Scientist: Which surface does this minibinder cover on its target, a bacterial Cys-tRNA(Pro)/Cys-tRNA(Cys) deacylase?

Colleague: A patch of loops, short helices and strand, met mainly by the binder's third and fourth helices. Every structure and binding effect we discuss is computed, not measured.

Scientist: The target sequence is MTPAINLLKKLKIPHKLYPYECEAHDDFGKHAATQLGLPEAQVFKTLVAHHDKQAVVAIVPSSGMCSLKQLAKATGLKKVEMMKPAEAEKLTGYKVGGISPLAQKKLLPTVLDESALQFDEILVSGGKRGLSVGVAPQDMLTLMKWIAAPIGEE

The starting binder, our first parent sequence, is SFEELEREVRRYAREVVRFHRRQISGPASREEVRRFKRALAEELRETPRSRALARFIRNELRDEEFPSPEEMERALRQLVKSFFYQLMQNL

The predicted pose of the binder on its target:
Amino acid sequence: MTPAINLLKKLKIPHKLYPYECEAHDDFGKHAATQLGLPEAQVFKTLVAHHDKQAVVAIVPSSGMCSLKQLAKATGLKKVEMMKPAEAEKLTGYKVGGISPLAQKKLLPTVLDESALQFDEILVSGGKRGLSVGVAPQDMLTLMKWIAAPIGEE
Amino acid sequence: SFEELEREVRRYAREVVRFHRRQISGPASREEVRRFKRALAEELRETPRSRALARFIRNELRDEEFPSPEEMERALRQLVKSFFYQLMQNL
């Protein structure tokens, strides 16, 4: 029922829903993978960064960090910094902990860490806490025009 | 909570600035910046989060040069903020 899931259904993009139990935060960015029994490298987190008024989206493994230099390079920006959480919520239309790269309020340049391409399915937020969605990374590149680049770091 | 994390971000930023001032007192050469980056990384290596922050800073500042200590301090503060903002966006 989230905008992300509605978009996938409307466009008839193959996907699988992964609901999980969601309680108080135990660790940054790792709760979904633990609850679902999936490798952290297969579960991706969605981040919003910007330079001045130009916002971009980064999708990296939940196990790692996003390289600001590589993200800037991939998007043609001089530099980037991570957006404050409250501003990311306002811009995307999602709440932190449930920010999906799909169906955000604004269409933003979106970069997927190229490590995703080693999997037939990756998990991203389904648009609310307690819901992940599995999608084929190749479908995201071809249908959502996401950019693949080496933006993830350990 | 976000308020607790924001206080922690500010504390780490102050620690980074204070550490930087101890290491650099004048115009910074390329070698002095490298030495400072190495010393900062060692100072922050005490905890898993501190080690992750140090690694992030090292990766982002690799091959960077700064005309002054003030510009390096500004960059460090911004990197600390970006590190914690990406953790906070994922909660």

The first trial is F83→H, in binder helix 4. What happens?

Colleague: F83 rests against target M65. Predicted binding is much weaker, and no reliable pose emerges. Histidine is probably too polar beside that methionine.

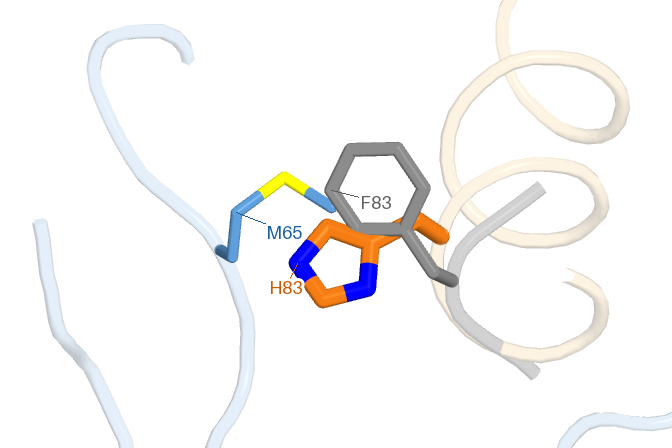
F83→H beside target M65, with the old side chain gray, the new one orange and target residues blue. Here and below, any dashes link polar atoms that lie close in one sampled model; the text follows the consensus of the predictions, so the two can differ.

Scientist: What about F56→I + E60→W, in helix 3?

Colleague: Both touch target L68, and E60 hydrogen-bonds to the backbone of target L68 and K69. Predicted affinity drops sharply, leaving the placement uncertain. Losing either the ring or those bonds could be responsible.

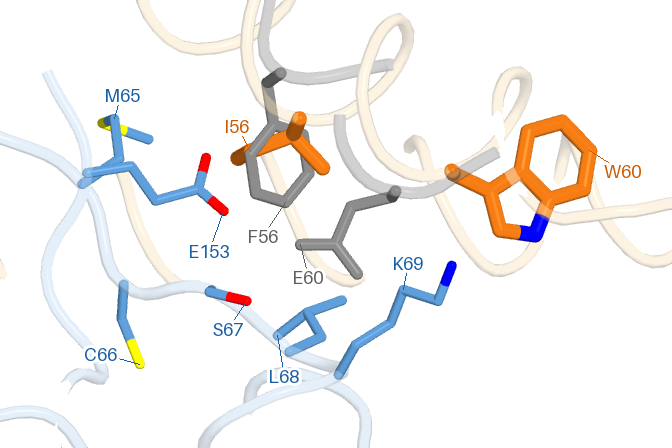
F56→I + E60→W, overlaid on the parent's pose, near target L68 and K69.

Scientist: And F83→M?

Colleague: This again replaces the ring against target M65. Predicted binding is far weaker, with no dependable pose. Methionine is hydrophobic too, so phenylalanine's shape seems to matter.

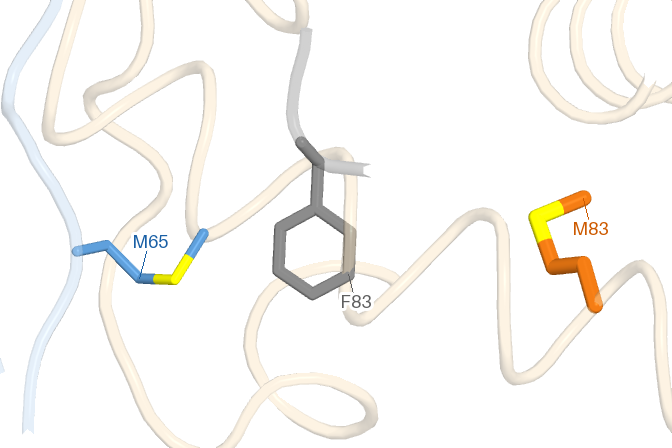
F83→M, overlaid on the parent's pose, beside target M65.

Scientist: How does A39→L + R62→P fare?

Colleague: A39, in helix 2, has no lasting target contact; loop residue R62 hydrogen-bonds through its backbone to target K69. Predicted affinity is higher, making this the parent sequence. Neither new residue steadily touches the target. Binder F2 and L5 gain target A86 and P85 respectively, and binder N59's backbone bonds to target K69, though binder E64's salt bridge to it disappears. Proline may stiffen the loop, but neither substitution is isolated.

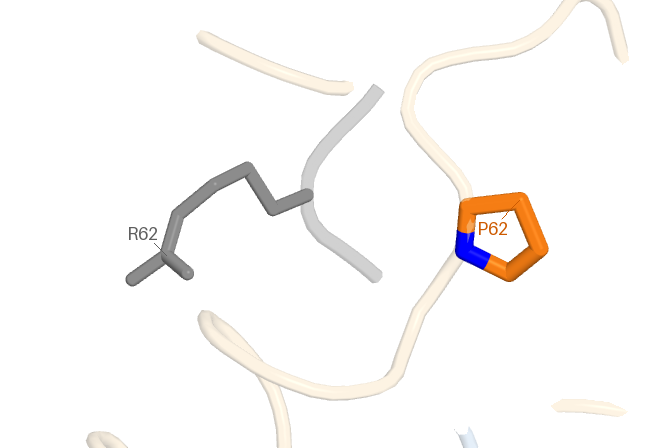
R62→P, with the old binder overlaid on the new pose and no target residue close enough to draw.

Scientist: What does S82→P do in helix 4?

Colleague: S82 touches target M82 and hydrogen-bonds to its backbone. Predicted binding becomes much weaker. Proline only grazes target L68 and M82, and binder F56 loses target L68. Proline cannot supply the bond and probably distorts the helix.

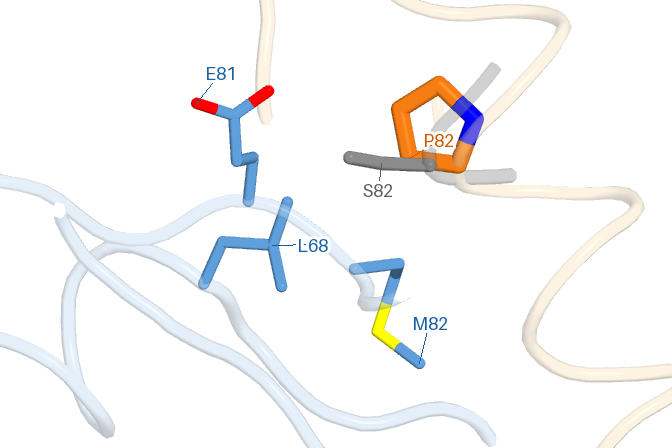
S82→P near target L68, E81 and M82.

Scientist: And L61→N, in the loop after helix 3?

Colleague: L61 just brushes target K69. Predicted affinity is far lower, and the pose is unresolved. That faint contact doesn't explain it; leucine may support the binder's own fold.

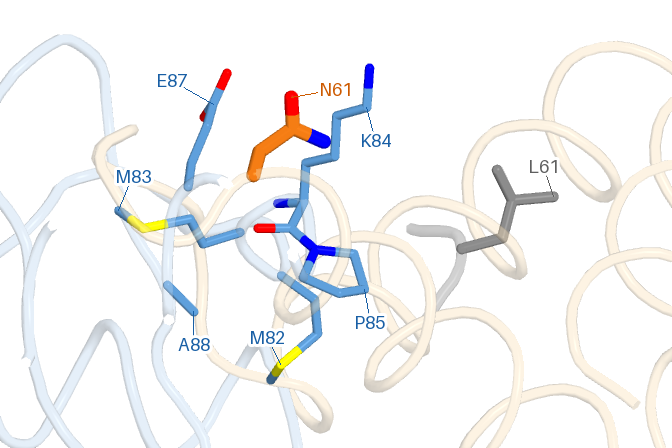
L61→N, overlaid on the parent's pose, with target M82, M83, K84 and P85.

Scientist: Suppose we take F56→R + E60→R?

Colleague: F56 touches target L68. E60 bonds to target S67 and the L68 and K69 backbone, near the like-charged target E153. The pair gives much weaker predicted binding. Both arginines form salt bridges with target E153, but the old contacts vanish, as does binder S82's backbone bond to the target. Charge pairing apparently cannot replace them.

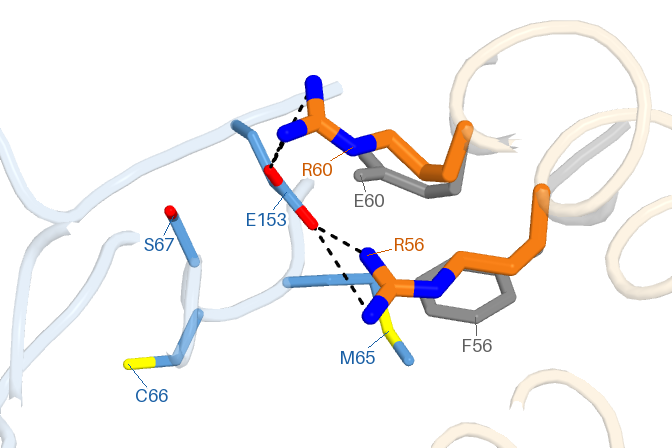
F56→R + E60→R near target M65, S67 and E153, with the old binder overlaid on the new pose.

Scientist: What about M88→I, in helix 4?

Colleague: M88 lies against target P85 and V96. Predicted binding is stronger, and the substitution joins the parent sequence. Isoleucine keeps only target P85, so added contact isn't the explanation. Its less flexible side chain may cost less to hold in place.

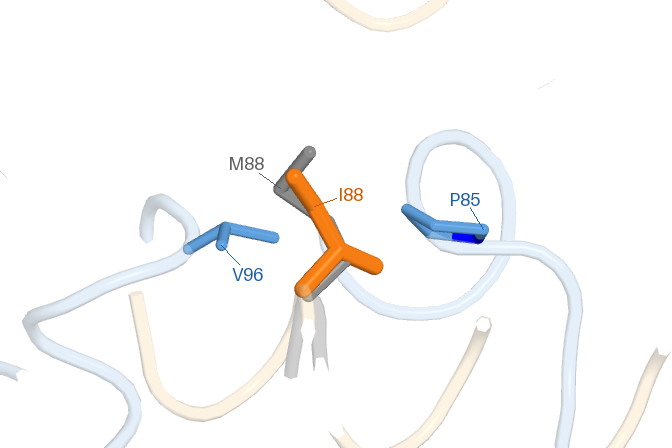
M88→I beside target P85 and V96.

Scientist: And Q78→L, earlier in that helix?

Colleague: Q78 scarcely reaches target E81. Predicted affinity is about the same, so the parent stays. Leucine leans on target E81, but a hydrocarbon probably gains little from a charged neighbour.

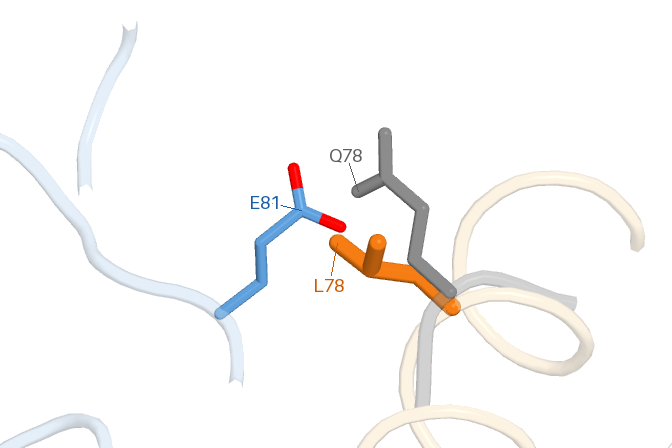
Q78→L beside target E81.

Scientist: How about S82→L + Y85→N?

Colleague: S82 bonds to the target M82 backbone, while Y85 spans target M82 through P85. Predicted binding is far weaker. The binder shifts, leucine has no steady contact, and asparagine holds only target M82. Losing the broad ring, the serine or both may unseat the helix.

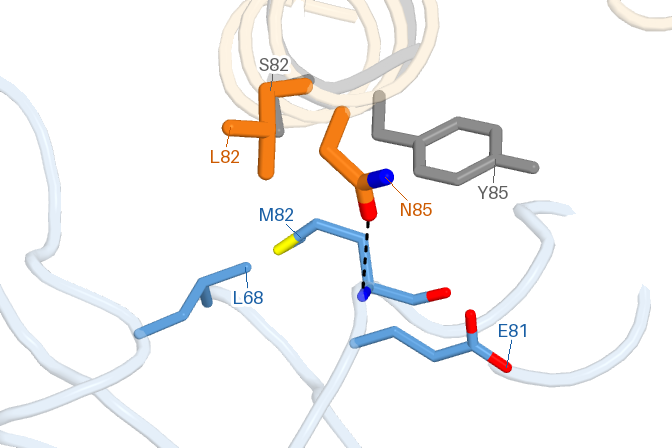
S82→L + Y85→N near target L68, E81 and M82, with the old binder overlaid on the new pose.

Scientist: What comes of F2→Q + I88→T?

Colleague: F2, in helix 1, covers target P85, A86 and E89; I88 also meets target P85. Predicted affinity falls steeply, with no trustworthy pose. Both substitutions add polarity, plausibly weakening the hydrophobic cover around that proline.

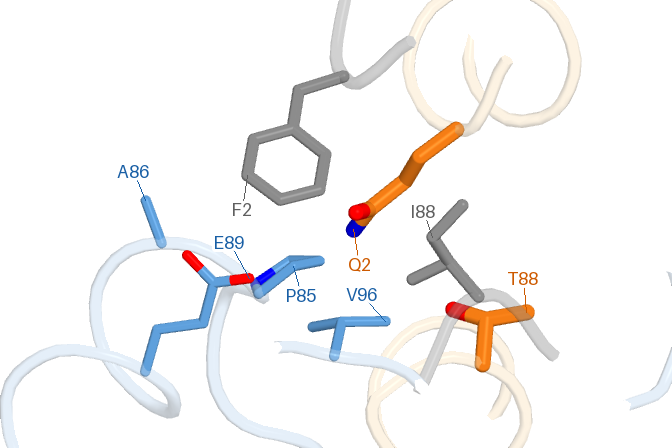
F2→Q + I88→T, overlaid on the parent's pose, near target P85, A86, E89 and V96.

Scientist: And F56→G + N59→L?

Colleague: F56 sits against target M65 and L68; N59 hydrogen-bonds to target E153 and K69. Predicted binding is much weaker, and the docking is uncertain. Glycine removes the ring and may loosen the helix, while leucine's side chain cannot hydrogen-bond. Either could matter.

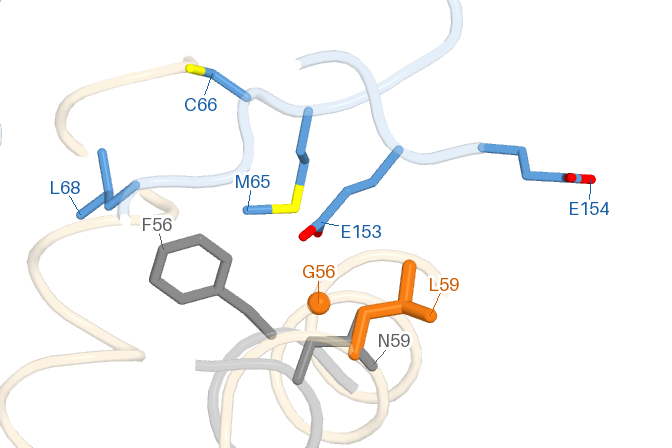
F56→G + N59→L near target M65, L68 and E153.

Scientist: What about Q89→L + N90→G, at the end of helix 4?

Colleague: Q89 touches target L47 and bonds to the backbone of target V48 and M83; N90 touches target K45. Predicted affinity rises, and both enter the parent sequence. Leucine meets target P85, glycine skims target K45 and L47, and binder I88 and L91 gain target V96. Hydrophobic packing seems to outweigh the lost bonds, perhaps helped by a more flexible tail, though the credit can't be divided.

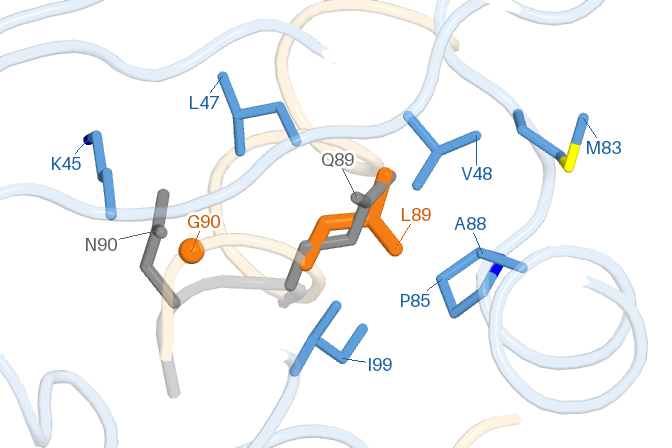
Q89→L + N90→G near target K45, L47, V48, M83 and P85.

Scientist: And R49→W + F56→I, in helix 3?

Colleague: R49 has no regular target contact; F56 touches target M65 and L68. The result is far lower predicted affinity. Tryptophan makes no steady contact, isoleucine keeps only target M65, and binder S82 loses its bond to target M82. The missing ring is the likelier cause, though tryptophan could contribute.

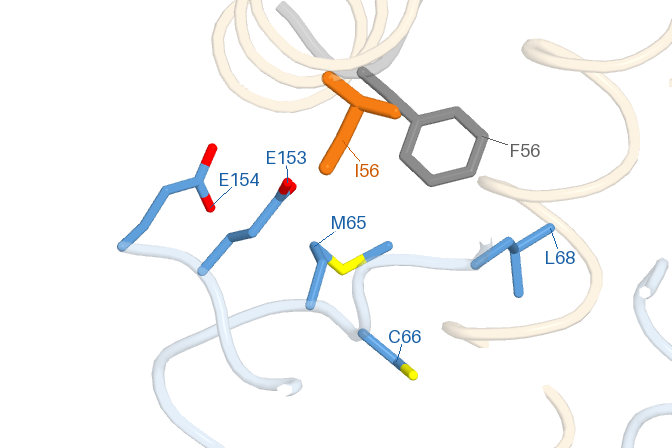
F56→I near target M65 and L68.

Scientist: How does R10→E + S82→D do?

Colleague: R10, in helix 1, doesn't steadily touch the target; S82 bonds to the target M82 backbone. Predicted binding is essentially unchanged, and the parent stands. Glutamate also stays clear. Aspartate keeps the bond and adds target L68 and E81, while binder E60 loses its bond to target S67, so gains and losses may cancel.

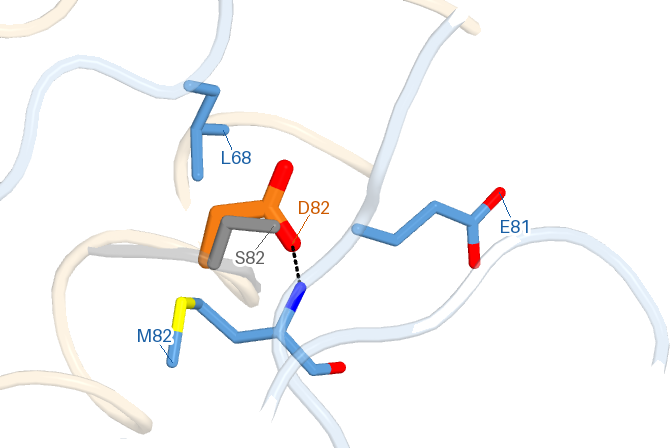
S82→D near target L68, E81 and M82.

Scientist: And S82→D + Y85→R?

Colleague: These replace the serine at target M82 and the ring across target M82 through P85. Predicted affinity holds level, so neither is kept. Both new residues bond to the target M82 backbone, and arginine lies along target M82 and K84. Its long side chain may partly stand in for the ring.

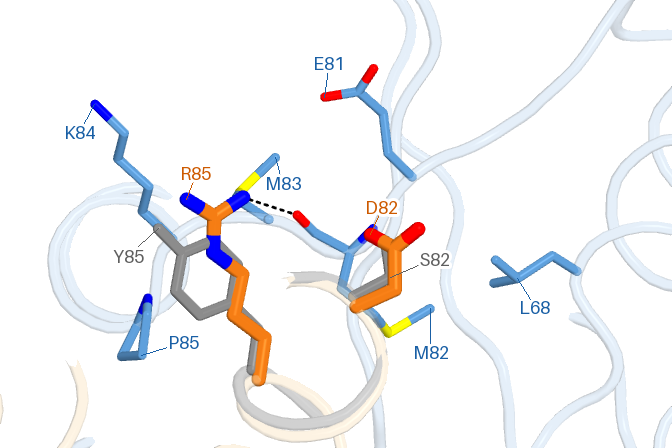
S82→D + Y85→R near target L68 and E81 through P85.

Scientist: What about S82→D alone?

Colleague: Only the serine bonded to target M82 changes. Predicted binding is comparable to the parent's, which stays. Aspartate again keeps that bond and touches target L68 and E81. A small polar residue seems sufficient, and the earlier partners, R10→E and Y85→R, look roughly neutral alongside it.

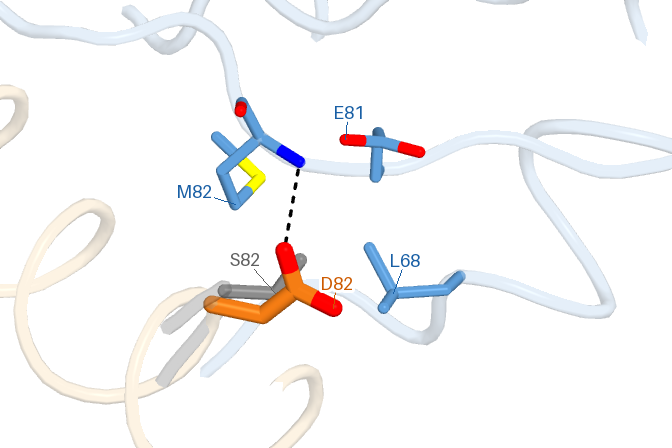
S82→D beside target L68, E81 and M82.

Scientist: And L87→P, in helix 4?

Colleague: L87 makes only glancing contact with target M65. Predicted binding is weaker. Proline touches target D27 and gains a backbone bond with target F28, but binder L91 loses target F28 and V96. A kink probably redirects the tail.

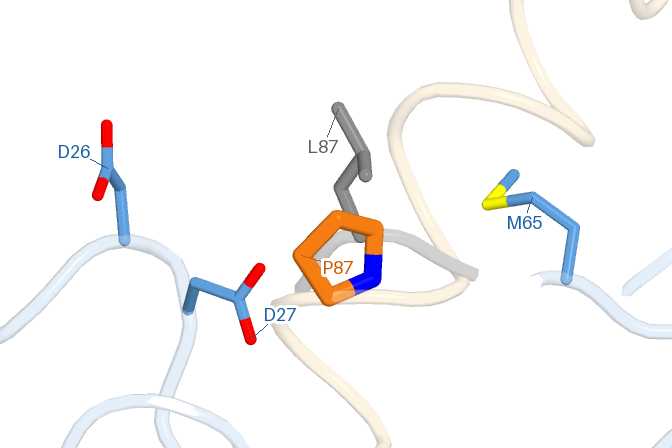
L87→P near target D26, D27 and M65.

Scientist: Which design comes out best overall?

Colleague: The one carrying A39→L + R62→P + M88→I + Q89→L + N90→G, with much higher predicted affinity than the start and a confidently modelled interface.

Its sequence is SFEELEREVRRYAREVVRFHRRQISGPASREEVRRFKRLLAEELRETPRSRALARFIRNELPDEEFPSPEEMERALRQLVKSFFYQLILGL

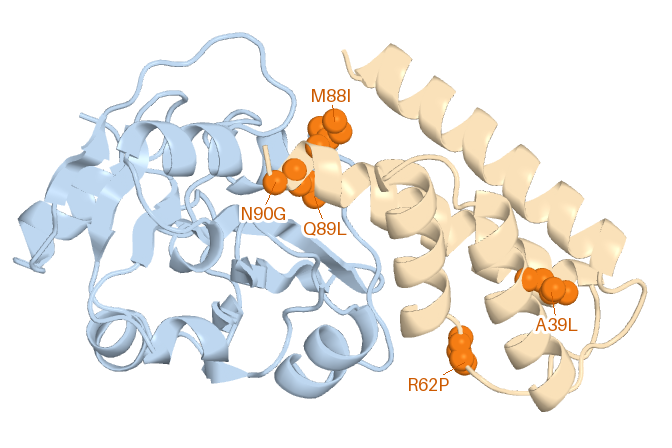
The final complex, target pale blue and binder pale orange, with side chains that differ from the start as orange spheres.

Scientist: So what does this target want from a binder?

Colleague: The predictions favor hydrophobic cover around target P85 and V96, from binder F2, L5, I88, L89 and L91. They favor phenylalanine at binder 83 against target M65, and probably at 56 against target M65 and L68, although that position never changes alone. Binder 82 suits serine or aspartate bonding to the target M82 backbone, with a large side chain at binder 85 alongside. Binder N59, E60 and Q86 supply hydrogen bonds around target C66 through K69 and E153, and binder L61 is worth keeping despite its faint contact. The predictions argue against proline at binder 82 or 87, polar replacements at binder 2 and 88 together, and trading packing and backbone bonds for salt bridges to target E153.